# A minibinder against a YgiT family zinc finger protein

The surface this binder covered on its target, a YgiT family zinc finger protein, took in an exposed strand edge, a helix running from acidic to hydrophobic side chains, and the loops around them. The binder was a helical design of 84 residues.

Target sequence: MKEQQIHWCDKCNKEVQFEEDKHFIERDETLTFKGETVTVIGAKIPVCHVCNNEITDEKLDTKIMQSAIKLWEEKTGKRFK

Starting binder: MSPEELEREVREFLEIYEELEPKDKPRAIRLFLRKLMNAARSASKSIIREIISRLEEVKREVEGGPELPRLAERALRRLRRMAQ

Co-folded model of the target and the binder:
Amino acid sequence: MKEQQIHWCDKCNKEVQFEEDKHFIERDETLTFKGETVTVIGAKIPVCHVCNNEITDEKLDTKIMQSAIKLWEEKTGKRFK
Amino acid sequence: MSPEELEREVREFLEIYEELEPKDKPRAIRLFLRKLMNAARSASKSIIREIISRLEEVKREVEGGPELPRLAERALRRLRRMAQ
């Protein structure tokens, strides 16, 4: 059984239930590091199920950040320390 | 979470934060704070106090817009209640 989480939604100004396999939208997400832009294709962006405002989830947002960092390292040949 | 793991998380956050352009820094801030809050839920009060101390240092030392101080202070209020 998947653990249900409680996340804060700034727009609703309250705690909302969050399920990582339901409460996200998919889009290509760009991040820019020192002038180099990378695109994470098909990123799962966590959202509030009540108002659809973007919120933060450790698992989903870690995947986005790690993907972006990997793409940036491949593009530039540099490494985060 | 150990003190060593906390220092690693802080170091990794700061490295990413420094490299991101301003429009993307809030994403790193929010993720970092979520990781700290998740770690605190299962941590001893001693560890929660170390998280508080380190987050206060990050808030003081890191330059940027108002987003980091605002979000860090909200997280600190929650952490302080947990450490009581």

At the start, the binder's first helix lay against the target's M65, I69, F80 and K81. The following loop ran along the target strand at T32 and F33, and the second helix faced the target's acidic E29, E58 and D61. Farther off, R74 on the binder's fourth helix paired with the target's D10.

Every structure and change in binding described here came from computer prediction, with nothing measured at the bench. A script chose the edits, all in the binder, and each variant was built on and compared with the best design so far.

## 1. E12D, D24T, R34Q

E12, in the first helix, had no steady partner. In the second helix, D24 touched the target's L31 and hydrogen-bonded to its T32 backbone, while R34 lay against its T56 and E58. In summary, the variant was a predicted setback.

D12 formed a salt bridge with the target's K81, and Q34 hydrogen-bonded to its Q5 and I6 backbone. However, T24 lost the bond to T32, and the binder's E15 let go of K81. Loosening the hold on the strand may have outweighed the gains, though this variant alone could not separate the edits.

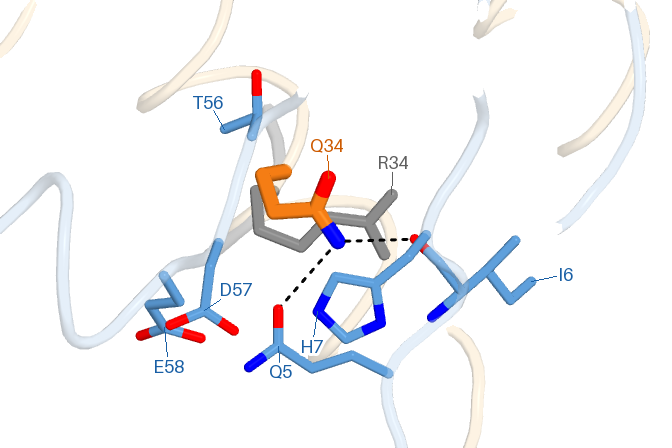
R34Q near the target's Q5, I6, T56 and E58, with the old side chain gray, the new one orange and target residues blue. Throughout, dashed lines are the polar contacts of just the one model drawn; some don't hold up in repeat predictions, and the text doesn't count them.

## 2. R78M

R78, in the fourth helix, only grazed the target's W8. My read of the prediction was that affinity probably did not change.

M78 just brushed the target's E15, and the binder's R74 traded the target's D10 for W8. This corner seemed too peripheral to matter much, and the starting design stayed.

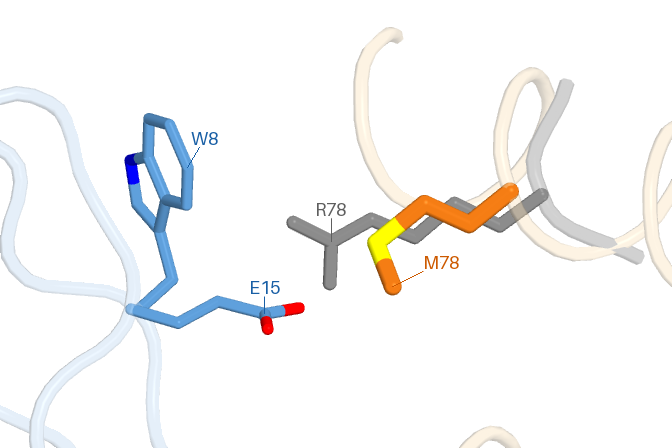
R78M with the target's W8 and E15.

## 3. L20A, R74Q, R78S

L20, in the loop, rested on the target's F33, while R74 paired with its D10 and R78 skimmed its W8. The takeaway was that modelled binding held steady.

A20 still reached F33, but Q74 and S78 had no lasting contacts. Apparently neither the arginines nor the leucine's bulk was essential, although a new hydrogen bond from the binder's K23 to the target's T30 backbone may have compensated. The edits were not kept.

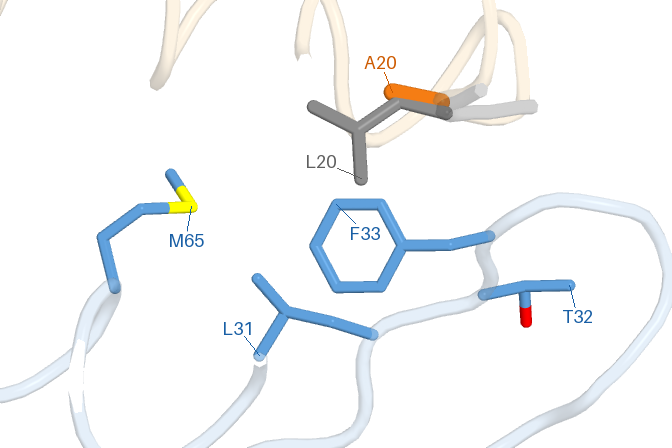
L20A beside the target's L31, T32, F33 and M65.

## 4. E15P, L20D, R74M

E15, in the first helix, touched the target's K81 and hydrogen-bonded to its backbone. L20 met the target's F33, and R74 its D10. The computed call was much worse.

The binder could no longer be placed reliably. Proline tends to break a helix, and aspartate would put a charge beside an aromatic ring, so either could have been responsible.

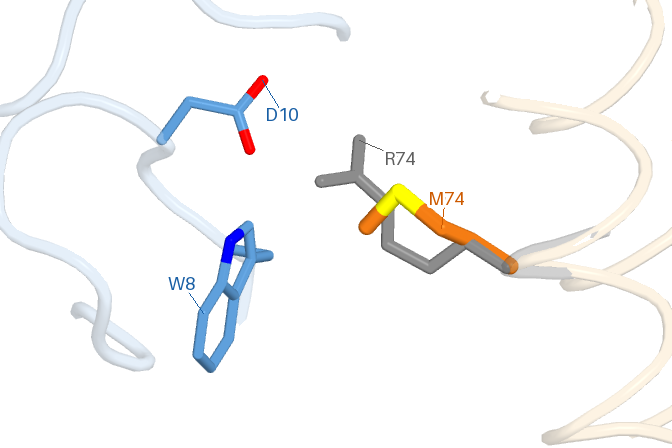
R74M near the target's W8 and D10, with the variant laid onto the earlier design's pose.

## 5. L20S, E21K, R30K

Next to L20 and its contact with the target's F33, E21 paired backbone to backbone with the target's T32 and hydrogen-bonded to its G35 backbone. R30, in the second helix, leaned on the target's T56. Predicted affinity worsened sharply.

The binder shifted. K30 kept T56 and S20 only skimmed the strand, while K21 touched T32 without the backbone pairing. The binder's first helix also lost contacts with the target's F80 and K81. I suspected the broken pairing, but could not pin it on one edit.

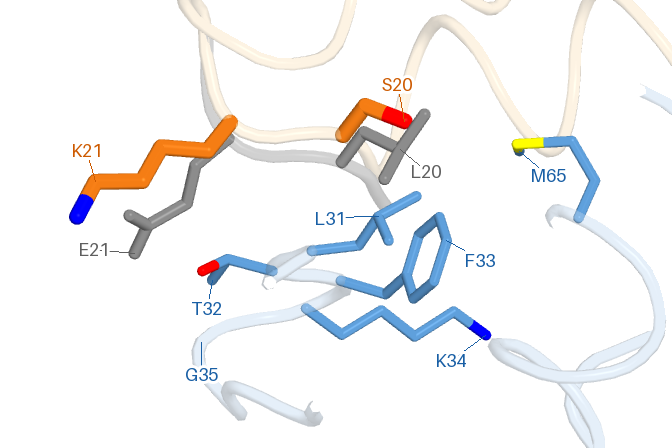
E21K and L20S along the target's L31 to G35, with its M65 also drawn.

## 6. E21Q, R27T, R74Y

E21 held the target's strand at T32, and R74 paired with its D10. R27, in the second helix, lay against the target's M65 and formed salt bridges with its E29 and D61. The prediction flagged a large loss of affinity.

No dependable arrangement of the complex emerged. Threonine has neither the reach nor the charge to serve that acidic patch, making R27T a plausible but unproven cause.

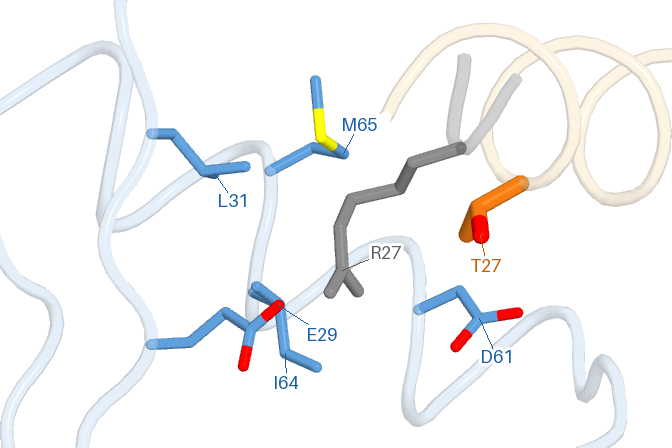
R27T among the target's E29, L31, D61, I64 and M65.

## 7. R34Q

The binder's R34, against the target's T56 and E58, was now changed alone. This amounted to a predicted improvement, and the variant became the best design so far.

Q34 kept those neighbors and added hydrogen bonds to the target's Q5 and I6 backbone. Along the same binder helix, N38 also bonded to Q5, and R41 settled against I6. A shorter amide, able to both donate and accept hydrogen bonds, seemed to recruit the target's N-terminal loop. It also suggested that the loss in variant 1 involved E12D or D24T.

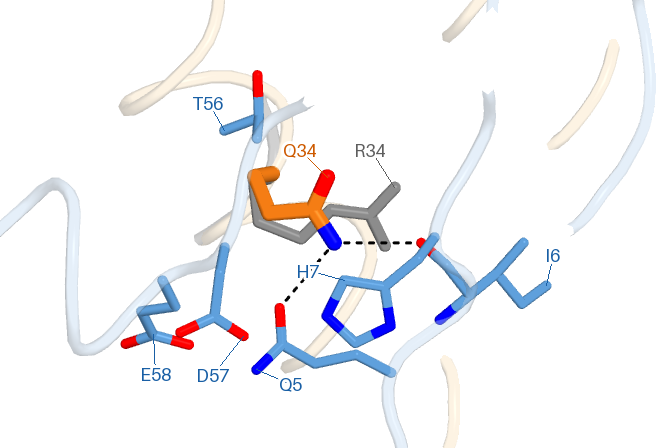
R34Q between the target's Q5 to H7 and T56 to E58.

## 8. D24A

D24, early in the second helix, touched the target's L31 and hydrogen-bonded to its T32 backbone. I read the computed result as a probable loss of affinity.

A24 made no steady contact, and a new salt bridge from the binder's R27 to the target's E54 did not make up for it. Both alanine and threonine had now lost the T32 bond, suggesting that aspartate's carboxylate helped fasten the strand edge.

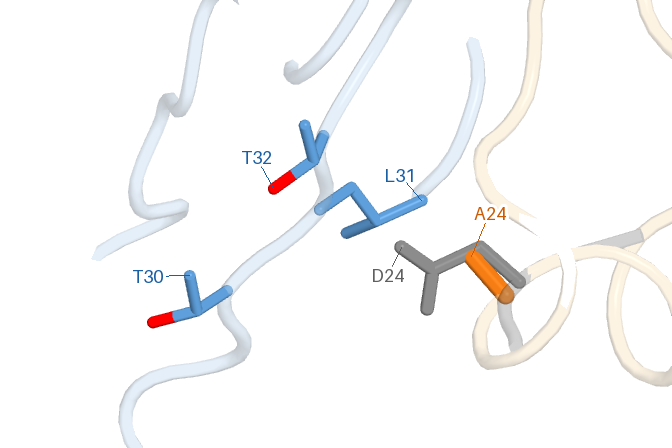
D24A facing the target's T30, L31 and T32.

## 9. K35A

K35, in the second helix, lay against the target's E58. Here the message was that predicted binding deteriorated badly.

A35 still touched E58, and the binder's I16 moved from the target's M65 toward F80. Those small changes did not explain so large a drop. Lysine's positive charge may have complemented the acidic surface even without a distinct salt bridge.

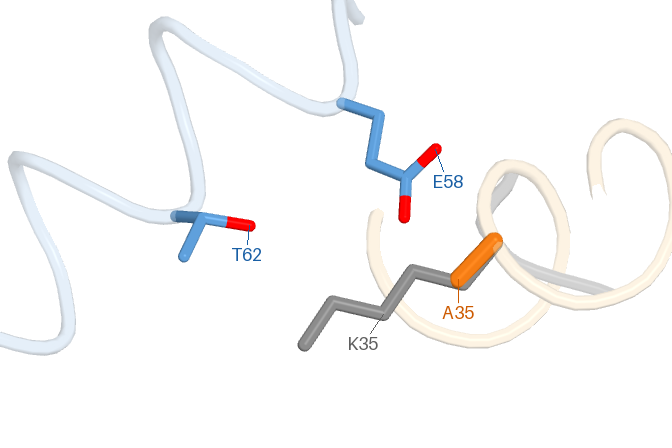
K35A near the target's E58 and T62.

## 10. L20F, A28F, Q34L

L20 touched the target's F33, and A28, in the second helix, hardly reached its M65. Q34 hydrogen-bonded to the target's Q5 and I6. The prediction came out far worse.

Both phenylalanines contacted the target's L31 and M65, with F20 also reaching F33 and A68. L34 lay along the target's T56 to E58, but its position's hydrogen bonds were gone, as was the one from the binder's N38 to Q5. Either that loss or crowding by the rings could have outweighed the added hydrophobic contact.

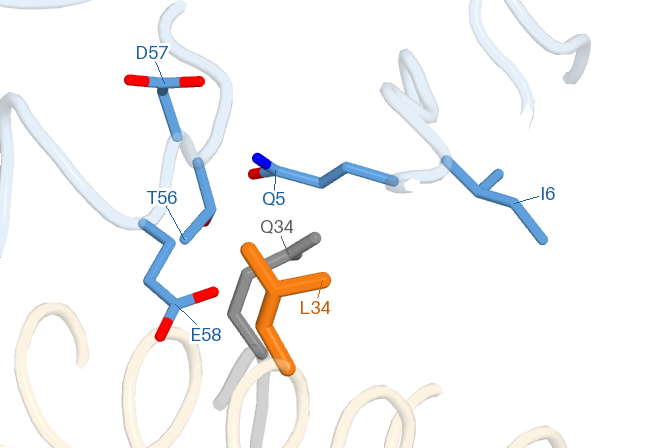
Q34L with the target's Q5, I6, T56, D57 and E58.

## 11. E19R, D24N, R30L

E19, ending the first helix, paired with the backbone of the target's K34 and touched its F80. D24 bonded to the target's T32, and R30 rested on its T56. Modelled affinity fell steeply.

The binder found no convincing position. Arginine beside the target's K34 could have been repelled, and the other edits removed charges from the interface, but their effects were inseparable.

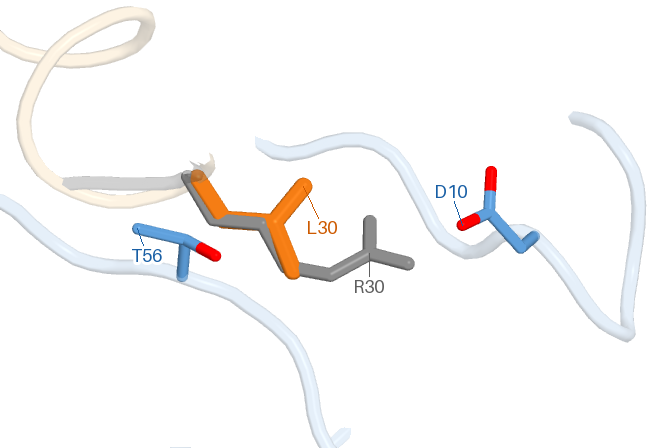
R30L near the target's D10 and T56, with the variant laid onto the earlier design's pose.

## 12. E19A, L20S, S42R

E19 met the target's K34 and F80, and L20 its F33. S42, farther along the second helix, had no regular partner. The prediction pointed to an affinity gain, making this the best design so far.

A19 kept the backbone pairing and nestled against the target's F33, K34 and F80. S20 only skimmed the strand, and R42 just reached the target's Q4. The binder's E12 gained a salt bridge to K81 and its K23 a hydrogen bond to the T30 backbone, while its R27 lost the bridge to D61. Smaller side chains may have let the loop seat better, though no edit could claim the credit alone.

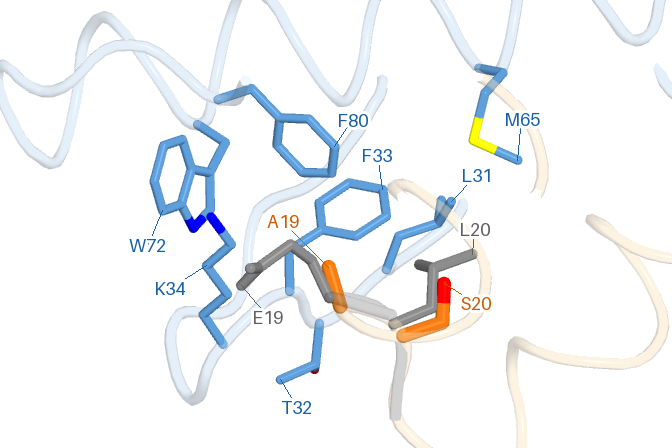
E19A and L20S near the target's F33, K34, M65, W72 and F80.

## 13. E21A

E21 lay against the target's T32 and paired with its backbone. Overall, the change was predicted to be neutral, and it was not kept.

A21 preserved both interactions. The position seemed to work mainly through its backbone, whose pairing had been lost in the lysine-bearing variant 5.

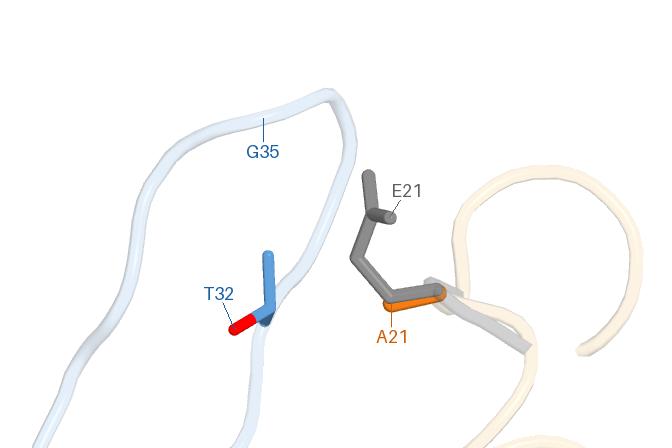
E21A beside the target's T32 and G35.

## 14. M37L

M37, in the second helix, had no consistent contact with the target. I saw probably no real difference in computed affinity.

L37 made none either, although the binder's Q34 slipped off the target's E58. A conservative swap outside the interface presumably had little to act on, and methionine stayed.

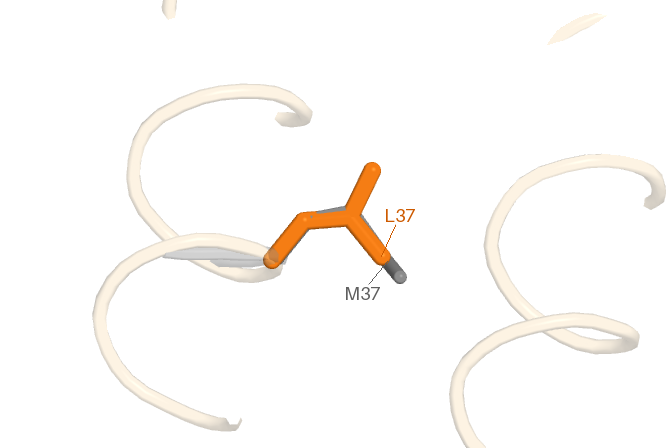
M37L, with no target residue close enough to be drawn.

## 15. E12D

E12 now formed a salt bridge with the target's K81. The upshot was that predicted binding held level.

The shorter D12 lost that bridge, suggesting that this peripheral ion pair contributed little. Glutamate was retained, and suspicion for variant 1 fell further on D24T.

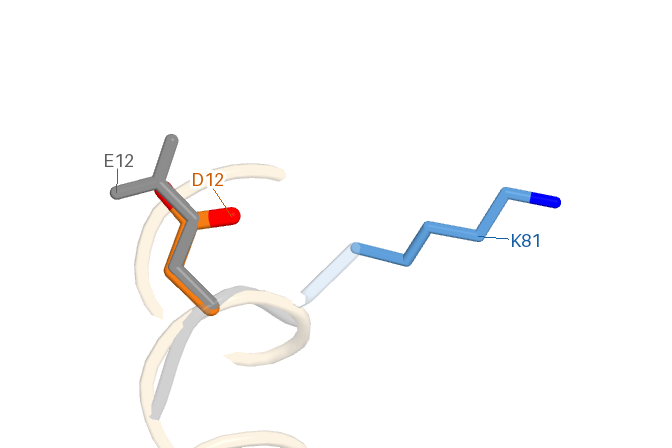
E12D with the target's K81.

## 16. E12L, L31D, Q34M

E12 paired with the target's K81. In the second helix, L31 rested against the target's E58 and D61, and Q34 bonded to its Q5 and I6. The computed verdict was much worse.

No trustworthy complex formed. Aspartate at 31 would face like charges, and methionine cannot reproduce glutamine's hydrogen bonds, so either edit might have contributed.

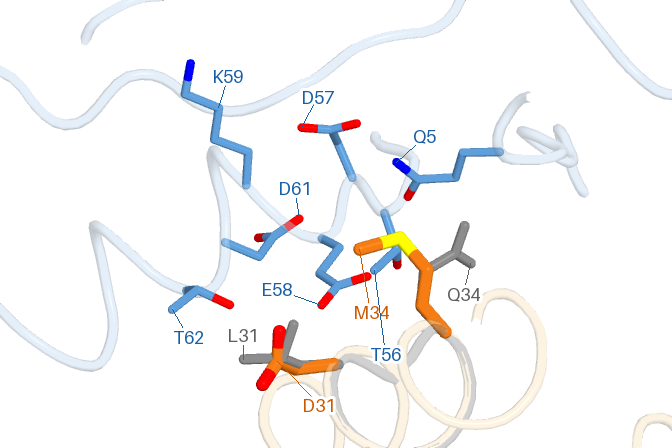
Q34M and L31D near the target's Q5, T56, E58 and D61, with the variant laid onto the earlier design's pose.

## 17. K35D

The binder's K35 still lay against the target's E58. Expected affinity dropped severely.

The binder's placement became uncertain, plausibly because a carboxylate now faced E58. Together with K35A, this suggested that a long, positive side chain mattered here.

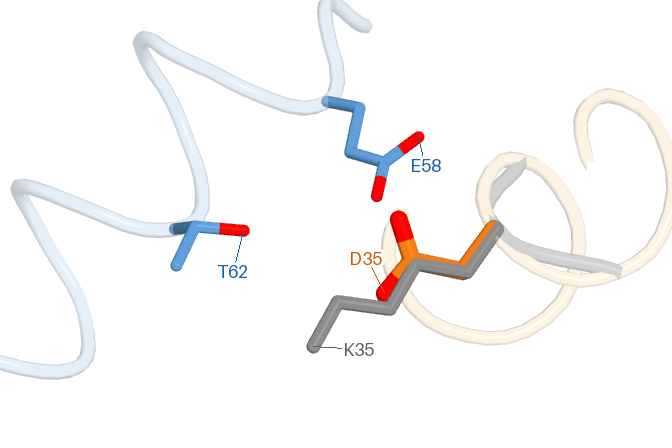
K35D near the target's E58 and T62, with the variant laid onto the earlier design's pose.

## What this target wants

The best design overall was variant 12, carrying E19A, L20S, R34Q and S42R. Its interface was confidently modelled, and it was predicted to bind better than the start.

Final binder: MSPEELEREVREFLEIYEASEPKDKPRAIRLFLQKLMNAARRASKSIIREIISRLEEVKREVEGGPELPRLAERALRRLRRMAQ

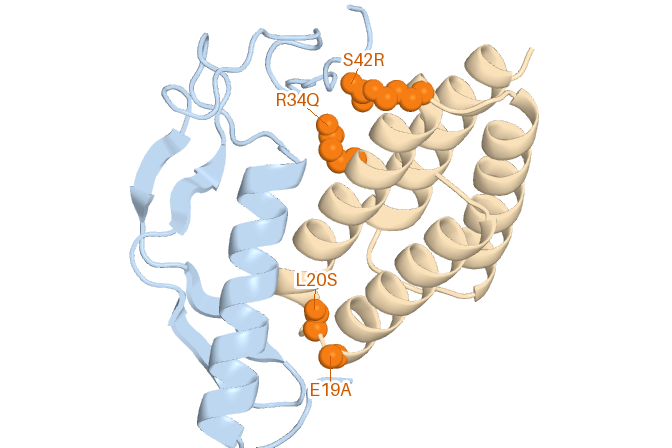
The final complex, with the target pale blue, the binder pale orange and side chains that differ from the start as orange spheres.

The predictions favored a binder that gripped the target's strand edge through backbone pairing at binder positions 19 and 21, backed by aspartate at 24. Small side chains were accommodated at 19 to 21. Nearby, the binder's I16 covered the target's hydrophobic M65, I69 and F80, though it was never varied.

On the second helix, single edits supported lysine at 35, facing the target's E58, and glutamine at 34, bonding with N38's help to its N-terminal loop. R27 and L31 also looked worth keeping, but were changed only alongside other residues. Binder positions 12, 37, 74 and 78 tolerated some substitution.

The predictions argued against acidic residues facing the target's E58 and D61, and against losing the binder's K35 or D24. With less certainty, they also disfavored proline in the first helix, bulky rings at 20 and 28, and hydrophobic replacements for Q34.